Reading an antibody interface on a toxin

The toxin surface covered by this antibody is mostly helical, with nonpolar and aromatic side chains lying among polar ones and a short strand alongside. The binder is an Fv, made of heavy (HC) and light (LC) variable domains.

Target sequence: MANYNLSTKAQHDLIAIYKYGIKFFGQSPATSYLQELENFLIELSDRPTLAKDASTIANGLKFYNYKAHVIFYHFENGNEIYVLRVLGKRMNFIEHL

Starting binder: VH: QVQLVESGPGLVQPSQSLSITCTVSGFSLKDSIIHWVRQSPGKGLEWLGVIIVSILKIYNAAFISRLSITKDNSKSQVFFKMNSLQPNDTAVYYCDRTNDETWALEYWGQGTLVTVSA VL: DVLMTQSPLSLPVSLGDQASISCRSSQTLLNGNGDTYLEWYLQKPGQSPKLLIYKASNRLYGVPDRFSGSGSGTDFTLKISRVEAEDLGVYYCFQNLLLPYTFGGGTKLEIK

A model of the two together, with the target as the first chain:
């Protein structure tokens, strides 16, 4: 069972990541990246101590640097995480949050 | 040659669940993008959702509470499940493979008619 | 949801005529990357829809060159330079930029 939910914007972020991955690395690496990301989101939900604090941006907001991207999320009831965005590390996070 | 074939129940009673299997051949399902679309006299063509991998399944918000799309790469099958059917869900249901670069619905199955009795 | 409005609803023609079908979206389909995410499909009686044009103006391999797509932003046109009997059916525009993806209501190309 997945312990995460994605916002509409996070779903769009994953589509963009997948399209980028196909174009520059091929379909198999792009698919593998998303599968690995899913496994990591489950780990984030199970391990609250991994969370980095982003409360300067919004109350309760957490983040984690994952490979080429930054995951922005918060915890919900029942040890689930709500993923708000998955952004490239070179993006201006304030403009996209 | 690329093929998609939808297999569904034909007739469904109101409030029951719909299950459709899309069986594919001529390409690898593992890395493919599969959309679901339906066509009805009252609403025309409606996009229902897309699956790439388990984390990237996106449903039309109008259906998200009752729709589930999954796949089994080893069987070359995509599974469409929709709960709580009503008569206005009567339609021809299609699975579609996209062009990888454009999201264009390049390959369509023949469709399967699902009728929800009144 | 992005509304896709096609006109006319029905377009009667004689074989050999030029035909022009309009599709208008309620929001721009131009992405920041410069691509326009608008497609055209033809559905013949008893068949599944078939892709003709993607990204507003690109013909799918094997589509006759009498079909041409144009437009950007919110206003799009499909033209058929000389209608043949095999071109008769219902034409749909489709946008795949903004979720949920949406189809137009269709334009029936039929003999006068």

Every structure and outcome here is computed, and no affinity has been measured. Numbering runs sequentially along each chain rather than following an antibody scheme. Binder residues carry HC or LC, and unprefixed residues belong to the target. Each mutant is built on and compared with the baseline, the best design so far.

1. HC I52R and HC L56I alter CDR-H2, where HC I52 rests against Y18 and HC L56 against L14, I15 and L34. Once both are introduced, the predicted interaction weakens greatly. No reliable pose emerges. A charge may suit this nonpolar patch poorly, but the two substitutions cannot be judged separately.

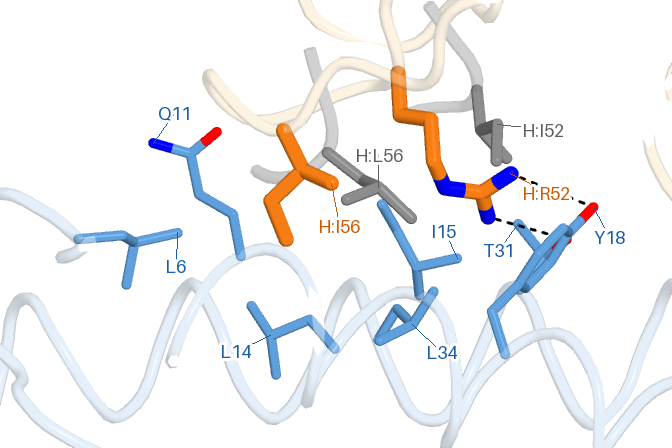
HC I52R and HC L56I near target L14, I15, Y18 and L34, with old side chains gray, new ones orange and target residues blue. Here and below, any dashes link polar atoms that lie close in one sampled model; the text goes by what most predictions agree on, which may be fewer bonds.

2. HC I55F replaces an isoleucine nestled among Y4, L14, L34, L37 and E38. The predicted effect on binding is a reduction. The model cannot place this mutant with confidence. Both side chains are hydrophobic, so the likely difficulty is fitting a broad, rigid ring into that space.

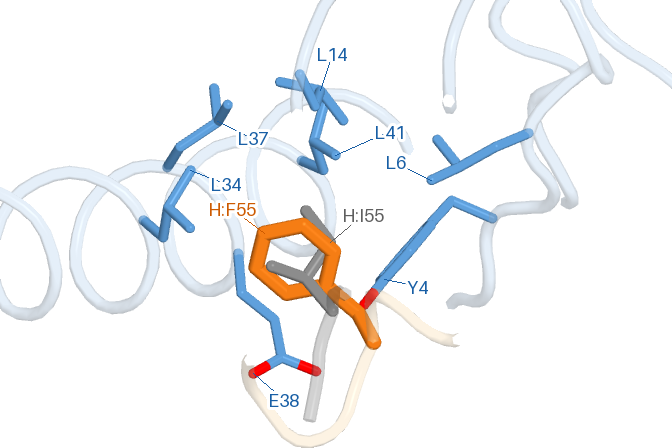
HC I55F with target Y4, L14, L34, L37 and E38.

3. LC L99Y changes a CDR-L3 leucine that touches H12 and I15. Relative to the baseline, predicted binding is essentially unchanged. The pose shifts, leaving the tyrosine only grazing Y18, K19 and I22. HC K30 gains a hydrogen bond to N39, while those from HC D31 to Q27 and HC S54 to E38 disappear. Gains and losses may cancel, and the baseline stays.

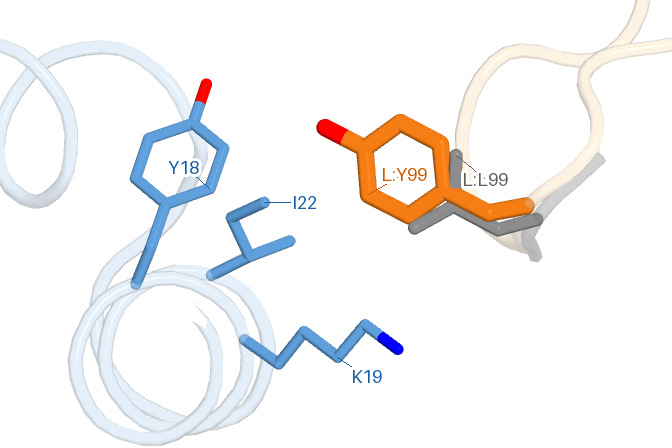
LC L99Y with target Y18, K19 and I22, the old binder laid onto the new pose.

4. HC L56P replaces the leucine lying against L14, I15 and L34. Against the baseline, this mutant loses on predicted affinity. It has no dependable pose. Proline offers less reach and restricts the backbone, either of which could unsettle CDR-H2.

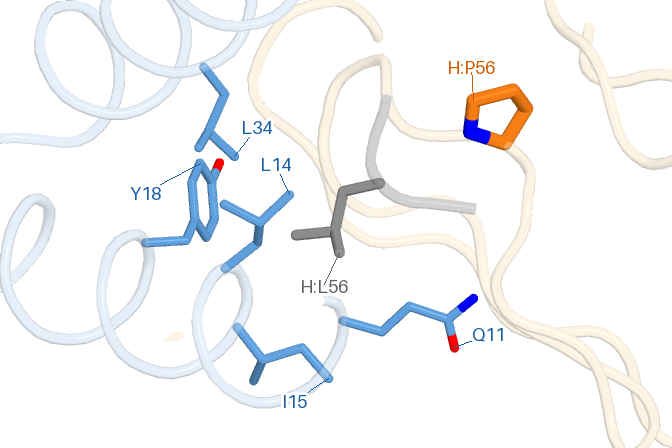
HC L56P laid onto the earlier pose, near target L14, I15 and L34.

5. HC I58V removes one carbon from a CDR-H2 side chain touching Q11 and I15. The prediction is an improvement, and this mutant becomes the baseline. Valine keeps only Q11, and the pose shifts: HC I52 reaches I15, HC I55 reaches Q35 and HC D100 reaches I22, while HC V53 leaves L34 and Q35 and HC S54 loses its bond to E38. The smaller side chain may let its neighbors settle more comfortably.

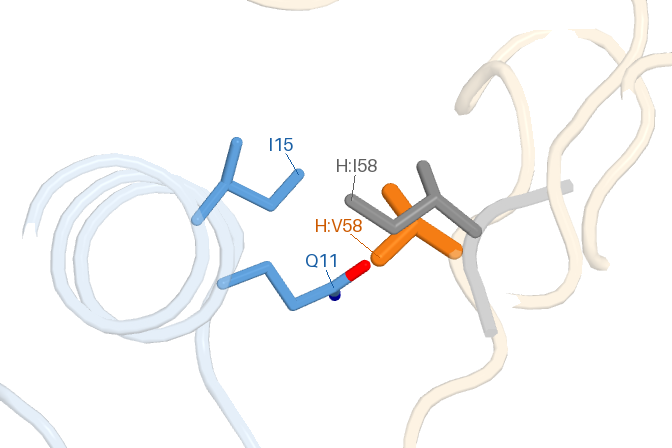
HC I58V with target Q11 and I15.

6. HC W103I exchanges the CDR-H3 tryptophan that now spans Y18, K19 and I22. Computed binding worsens. Isoleucine retains K19 and I22 but misses Y18, and the contacts just gained by HC I52, HC I55 and HC D100 vanish. The broad indole ring probably covers this stretch of helix in a way a small aliphatic group cannot.

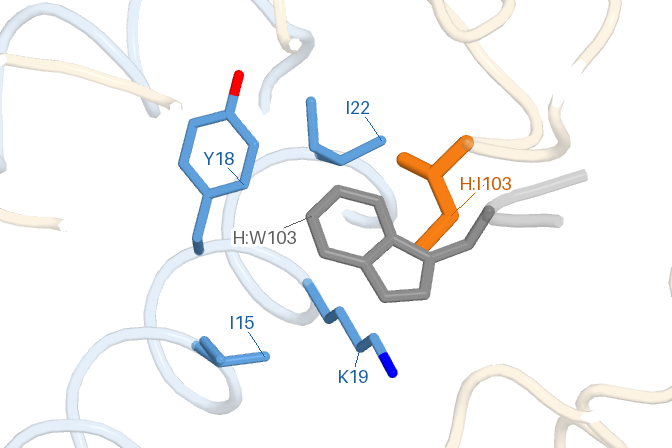
HC W103I with target I15, Y18, K19 and I22.

7. LC G34Y adds a ring to a CDR-L1 position with no steady target contact, and LC L99K replaces the leucine beside Q11, H12 and I15. With both in place, the modelled interaction weakens sharply. No trustworthy pose is found. Losing glycine's flexibility or putting a charge beside I15 could each be responsible.

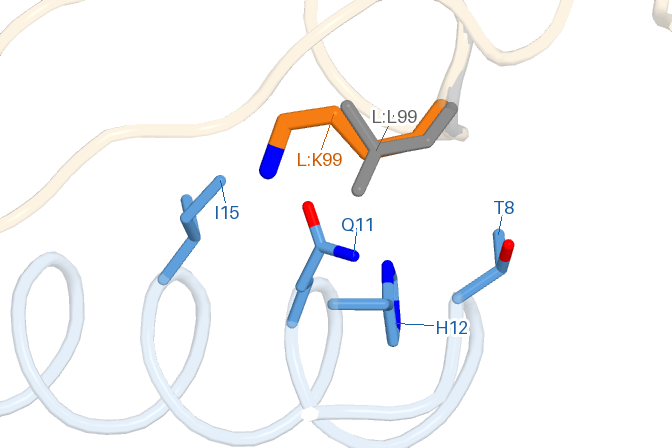
LC L99K laid onto the earlier pose, near target Q11, H12 and I15.

8. HC D31N neutralizes a CDR-H1 aspartate that has a backbone hydrogen bond to Q27. Judged against the baseline, the expected effect is a reduction in binding. Asparagine keeps that bond, packs against Q27 and adds a bond to T31. Elsewhere, however, HC I52 loses I15 and LC N33 loses its backbone bond to K23. Those losses may outweigh the gains, so look beyond the substituted residue.

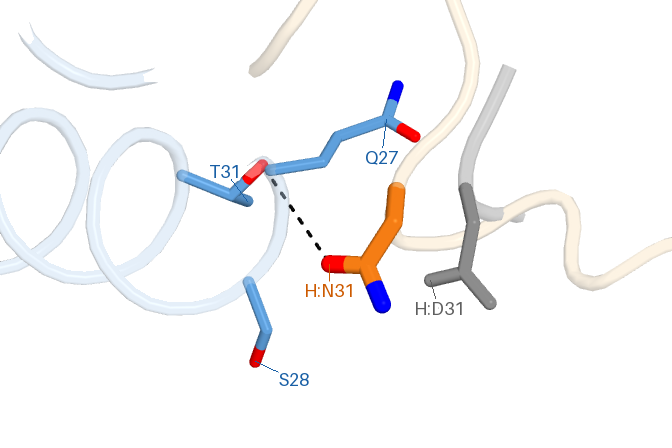
HC D31N with target Q27, S28 and T31.

9. HC V53L lengthens a CDR-H2 residue touching T31, and HC D100Q replaces the CDR-H3 aspartate against I22. Predicted binding improves, and both substitutions enter the baseline. Leucine adds Y18 to its contacts, and glutamine reaches Y18, I22 and Q27, although HC D31 loses its bond to Q27. Fuller coverage of Y18 or removal of a charge beside I22 could explain the gain; the pair shares the credit.

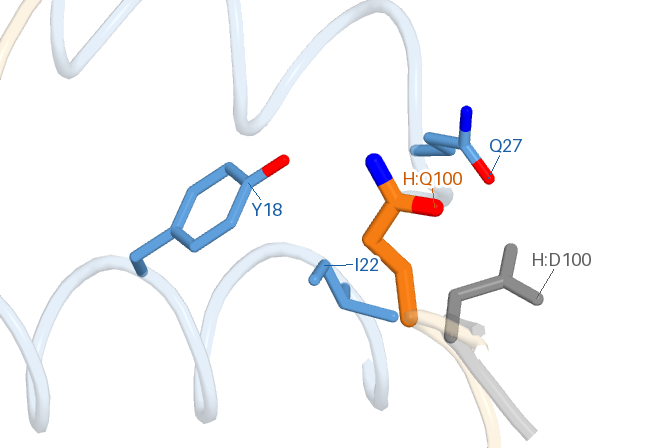
HC D100Q with target Y18, I22 and Q27.

10. HC Q100G strips away the side chain lying against Y18, I22 and Q27. This mutant roughly ties on predicted affinity, so glutamine stays. Glycine only brushes I22 and Q27. The glutamine contacts therefore seem dispensable, and the previous gain may owe more to HC L53 or to losing the aspartate.

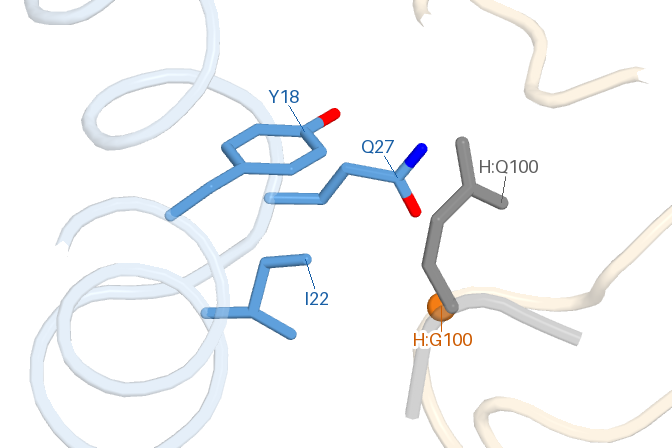
HC Q100G with target Y18, I22 and Q27.

11. HC L56Y puts an aromatic ring in place of a leucine that now touches just L14. The prediction is a severe impairment. Tyrosine reaches L6, L14 and E38, and HC Q100 gains hydrogen bonds, but HC I55 loses L34. Taken with the proline result, this suggests a site that favors leucine's particular size and shape.

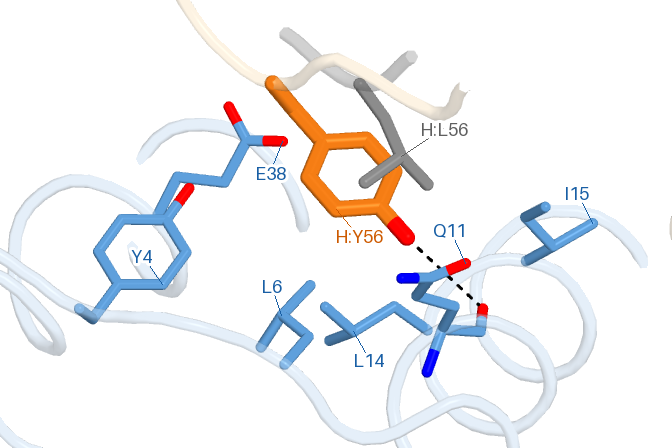
HC L56Y with target L6, L14, I15 and E38.

12. LC L98F enlarges a CDR-L3 residue that only skims H12. Computed binding holds about level, and the baseline is kept. Phenylalanine makes equally little contact with H12, probably because this position lies at the rim, where extra nonpolar surface has little to cover.

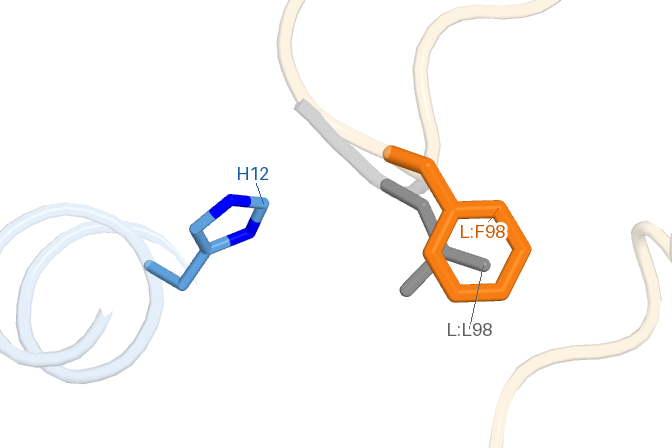
LC L98F with target H12.

13. HC I52V shortens the isoleucine bridging I15 and Y18. Once it is introduced, the predicted interaction weakens. Valine keeps Y18 but loses I15, and new hydrogen bonds from HC Q100 do not make up the difference. The trim that helps at HC position 58 appears to remove useful reach here.

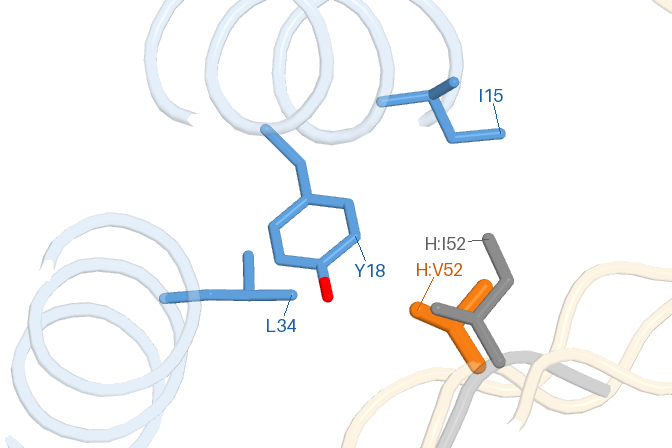
HC I52V with target I15, Y18 and L34.

14. HC I52T, LC Y37R, LC L98I and LC L99V arrive together. In the baseline, HC I52 touches I15 and Y18, LC Y37 lies against K19, LC L98 grazes H12, and LC L99 meets Q11 and H12. The predicted effect is a large reduction in binding, and the pose becomes uncertain. A short polar threonine beside I15 and a positive arginine beside K19 are plausible causes, though neither is isolated.

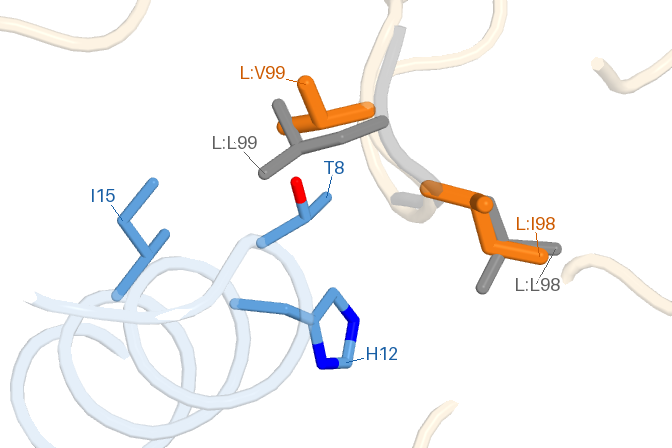
LC L98I and LC L99V laid onto the earlier pose, near target T8, H12 and I15.

15. HC I33F enlarges a CDR-H1 residue that now makes only faint contact with Y18. Relative to the baseline, modelled binding deteriorates. The ring does pack against Y18, but HC L53 loses Y18, HC I52 loses I15 and HC I55 loses L34. It seems to win its contact by displacing well-placed neighbors.

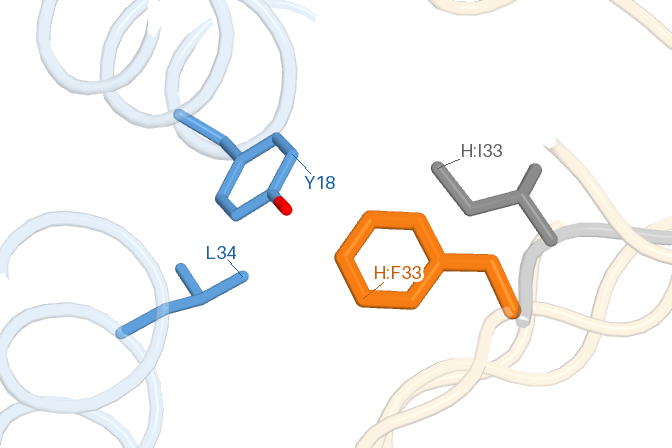
HC I33F with target Y18 and L34.

16. HC L53P replaces the leucine on Y18 and T31, while HC E101H changes a CDR-H3 glutamate that just brushes I22. This mutant loses heavily on predicted affinity. Proline keeps both contacts and histidine makes no steady one, while HC I52 and HC W103 both lose I15. Proline may distort CDR-H2, but the histidine could also contribute.

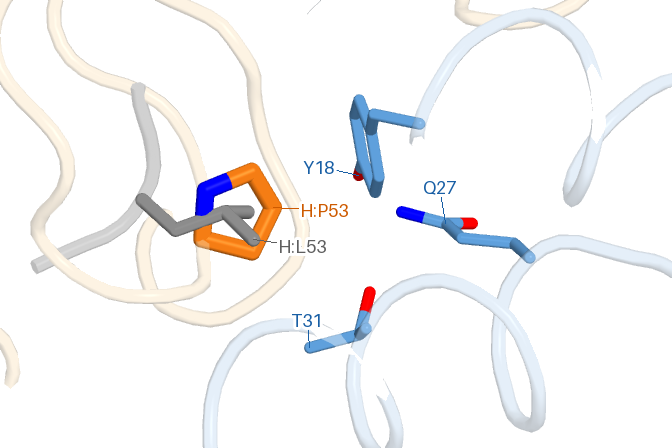
HC L53P with target Y18, Q27 and T31.

17. HC S54D puts a negative charge at a CDR-H2 position that now has no steady target contact. The prediction is an improvement, and the aspartate joins the baseline. It makes no steady contact either, while HC Q100 gains a hydrogen bond to Q27 and leaves I22. The contacts do not explain this result.

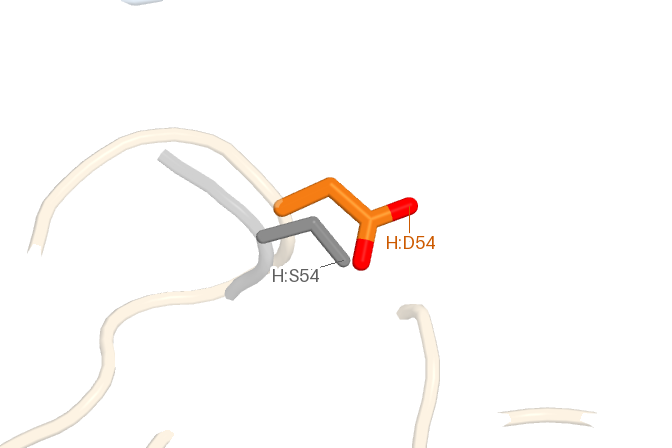
HC S54D, with no target residue close enough to be drawn.

18. HC I33V, HC K57R, HC T102K and LC L99I are combined. Beforehand, HC I33 grazes Y18, HC K57 grazes Q11, HC T102 has no steady contact, and LC L99 touches Q11 and H12. Computed binding improves, and all four are carried forward. The three HC positions remain as peripheral as before, LC I99 keeps only H12, and HC I52 gains packing against Y18. The smaller HC V33 may leave room for that packing, but no single substitution can be credited.

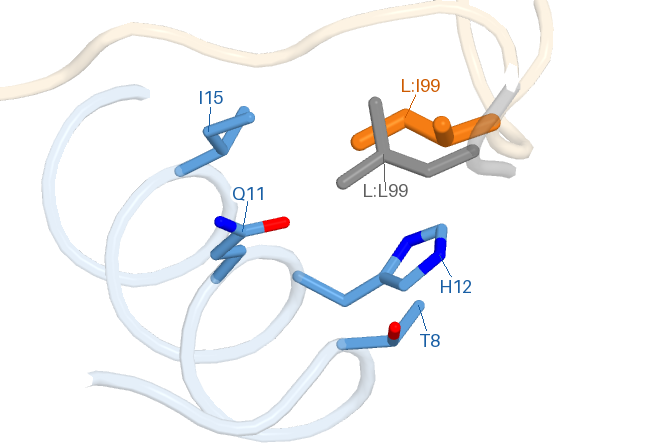
LC L99I with target Q11, H12 and I15.

This mutant is the best design overall, with a confidently modelled interface and predicted binding far better than at the start. It carries HC I33V, HC V53L, HC S54D, HC K57R, HC I58V, HC D100Q, HC T102K and LC L99I.

Final binder: VH: QVQLVESGPGLVQPSQSLSITCTVSGFSLKDSVIHWVRQSPGKGLEWLGVIILDILRVYNAAFISRLSITKDNSKSQVFFKMNSLQPNDTAVYYCDRTNQEKWALEYWGQGTLVTVSA VL: DVLMTQSPLSLPVSLGDQASISCRSSQTLLNGNGDTYLEWYLQKPGQSPKLLIYKASNRLYGVPDRFSGSGSGTDFTLKISRVEAEDLGVYYCFQNLLIPYTFGGGTKLEIK

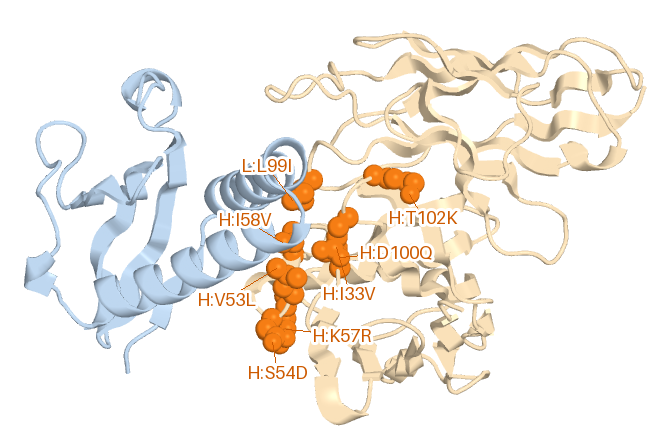
The final complex, with the target pale blue, the binder pale orange and side chains that differ from the start shown as orange spheres.

The predictions favor closely fitted nonpolar coverage of the target's helices. Aliphatic CDR-H2 residues supply much of it: HC I52 on I15 and Y18, HC L53 on Y18 and T31, HC I55 on L34, Q35 and E38, HC L56 on L14, and the small HC V58 on Q11. The broad aromatic HC W103 covers I15, Y18, K19 and I22.

Polar partners surround this core. LC D35 forms a salt bridge with K23, LC N33 and LC N96 make backbone hydrogen bonds with K23 and K19, and LC Y37 lies against K19, though none of these is tested alone. HC Q100 bonds to Y18 and Q27, but its side chain appears optional, and LC positions 98 and 99 tolerate some variation.

The predictions argue against aromatic rings at HC positions 33, 55 and 56, proline at HC position 56 and possibly 53, and smaller side chains at HC positions 52 and 103. They favor preserving the fit around I15 and Y18 over adding contacts that disturb it.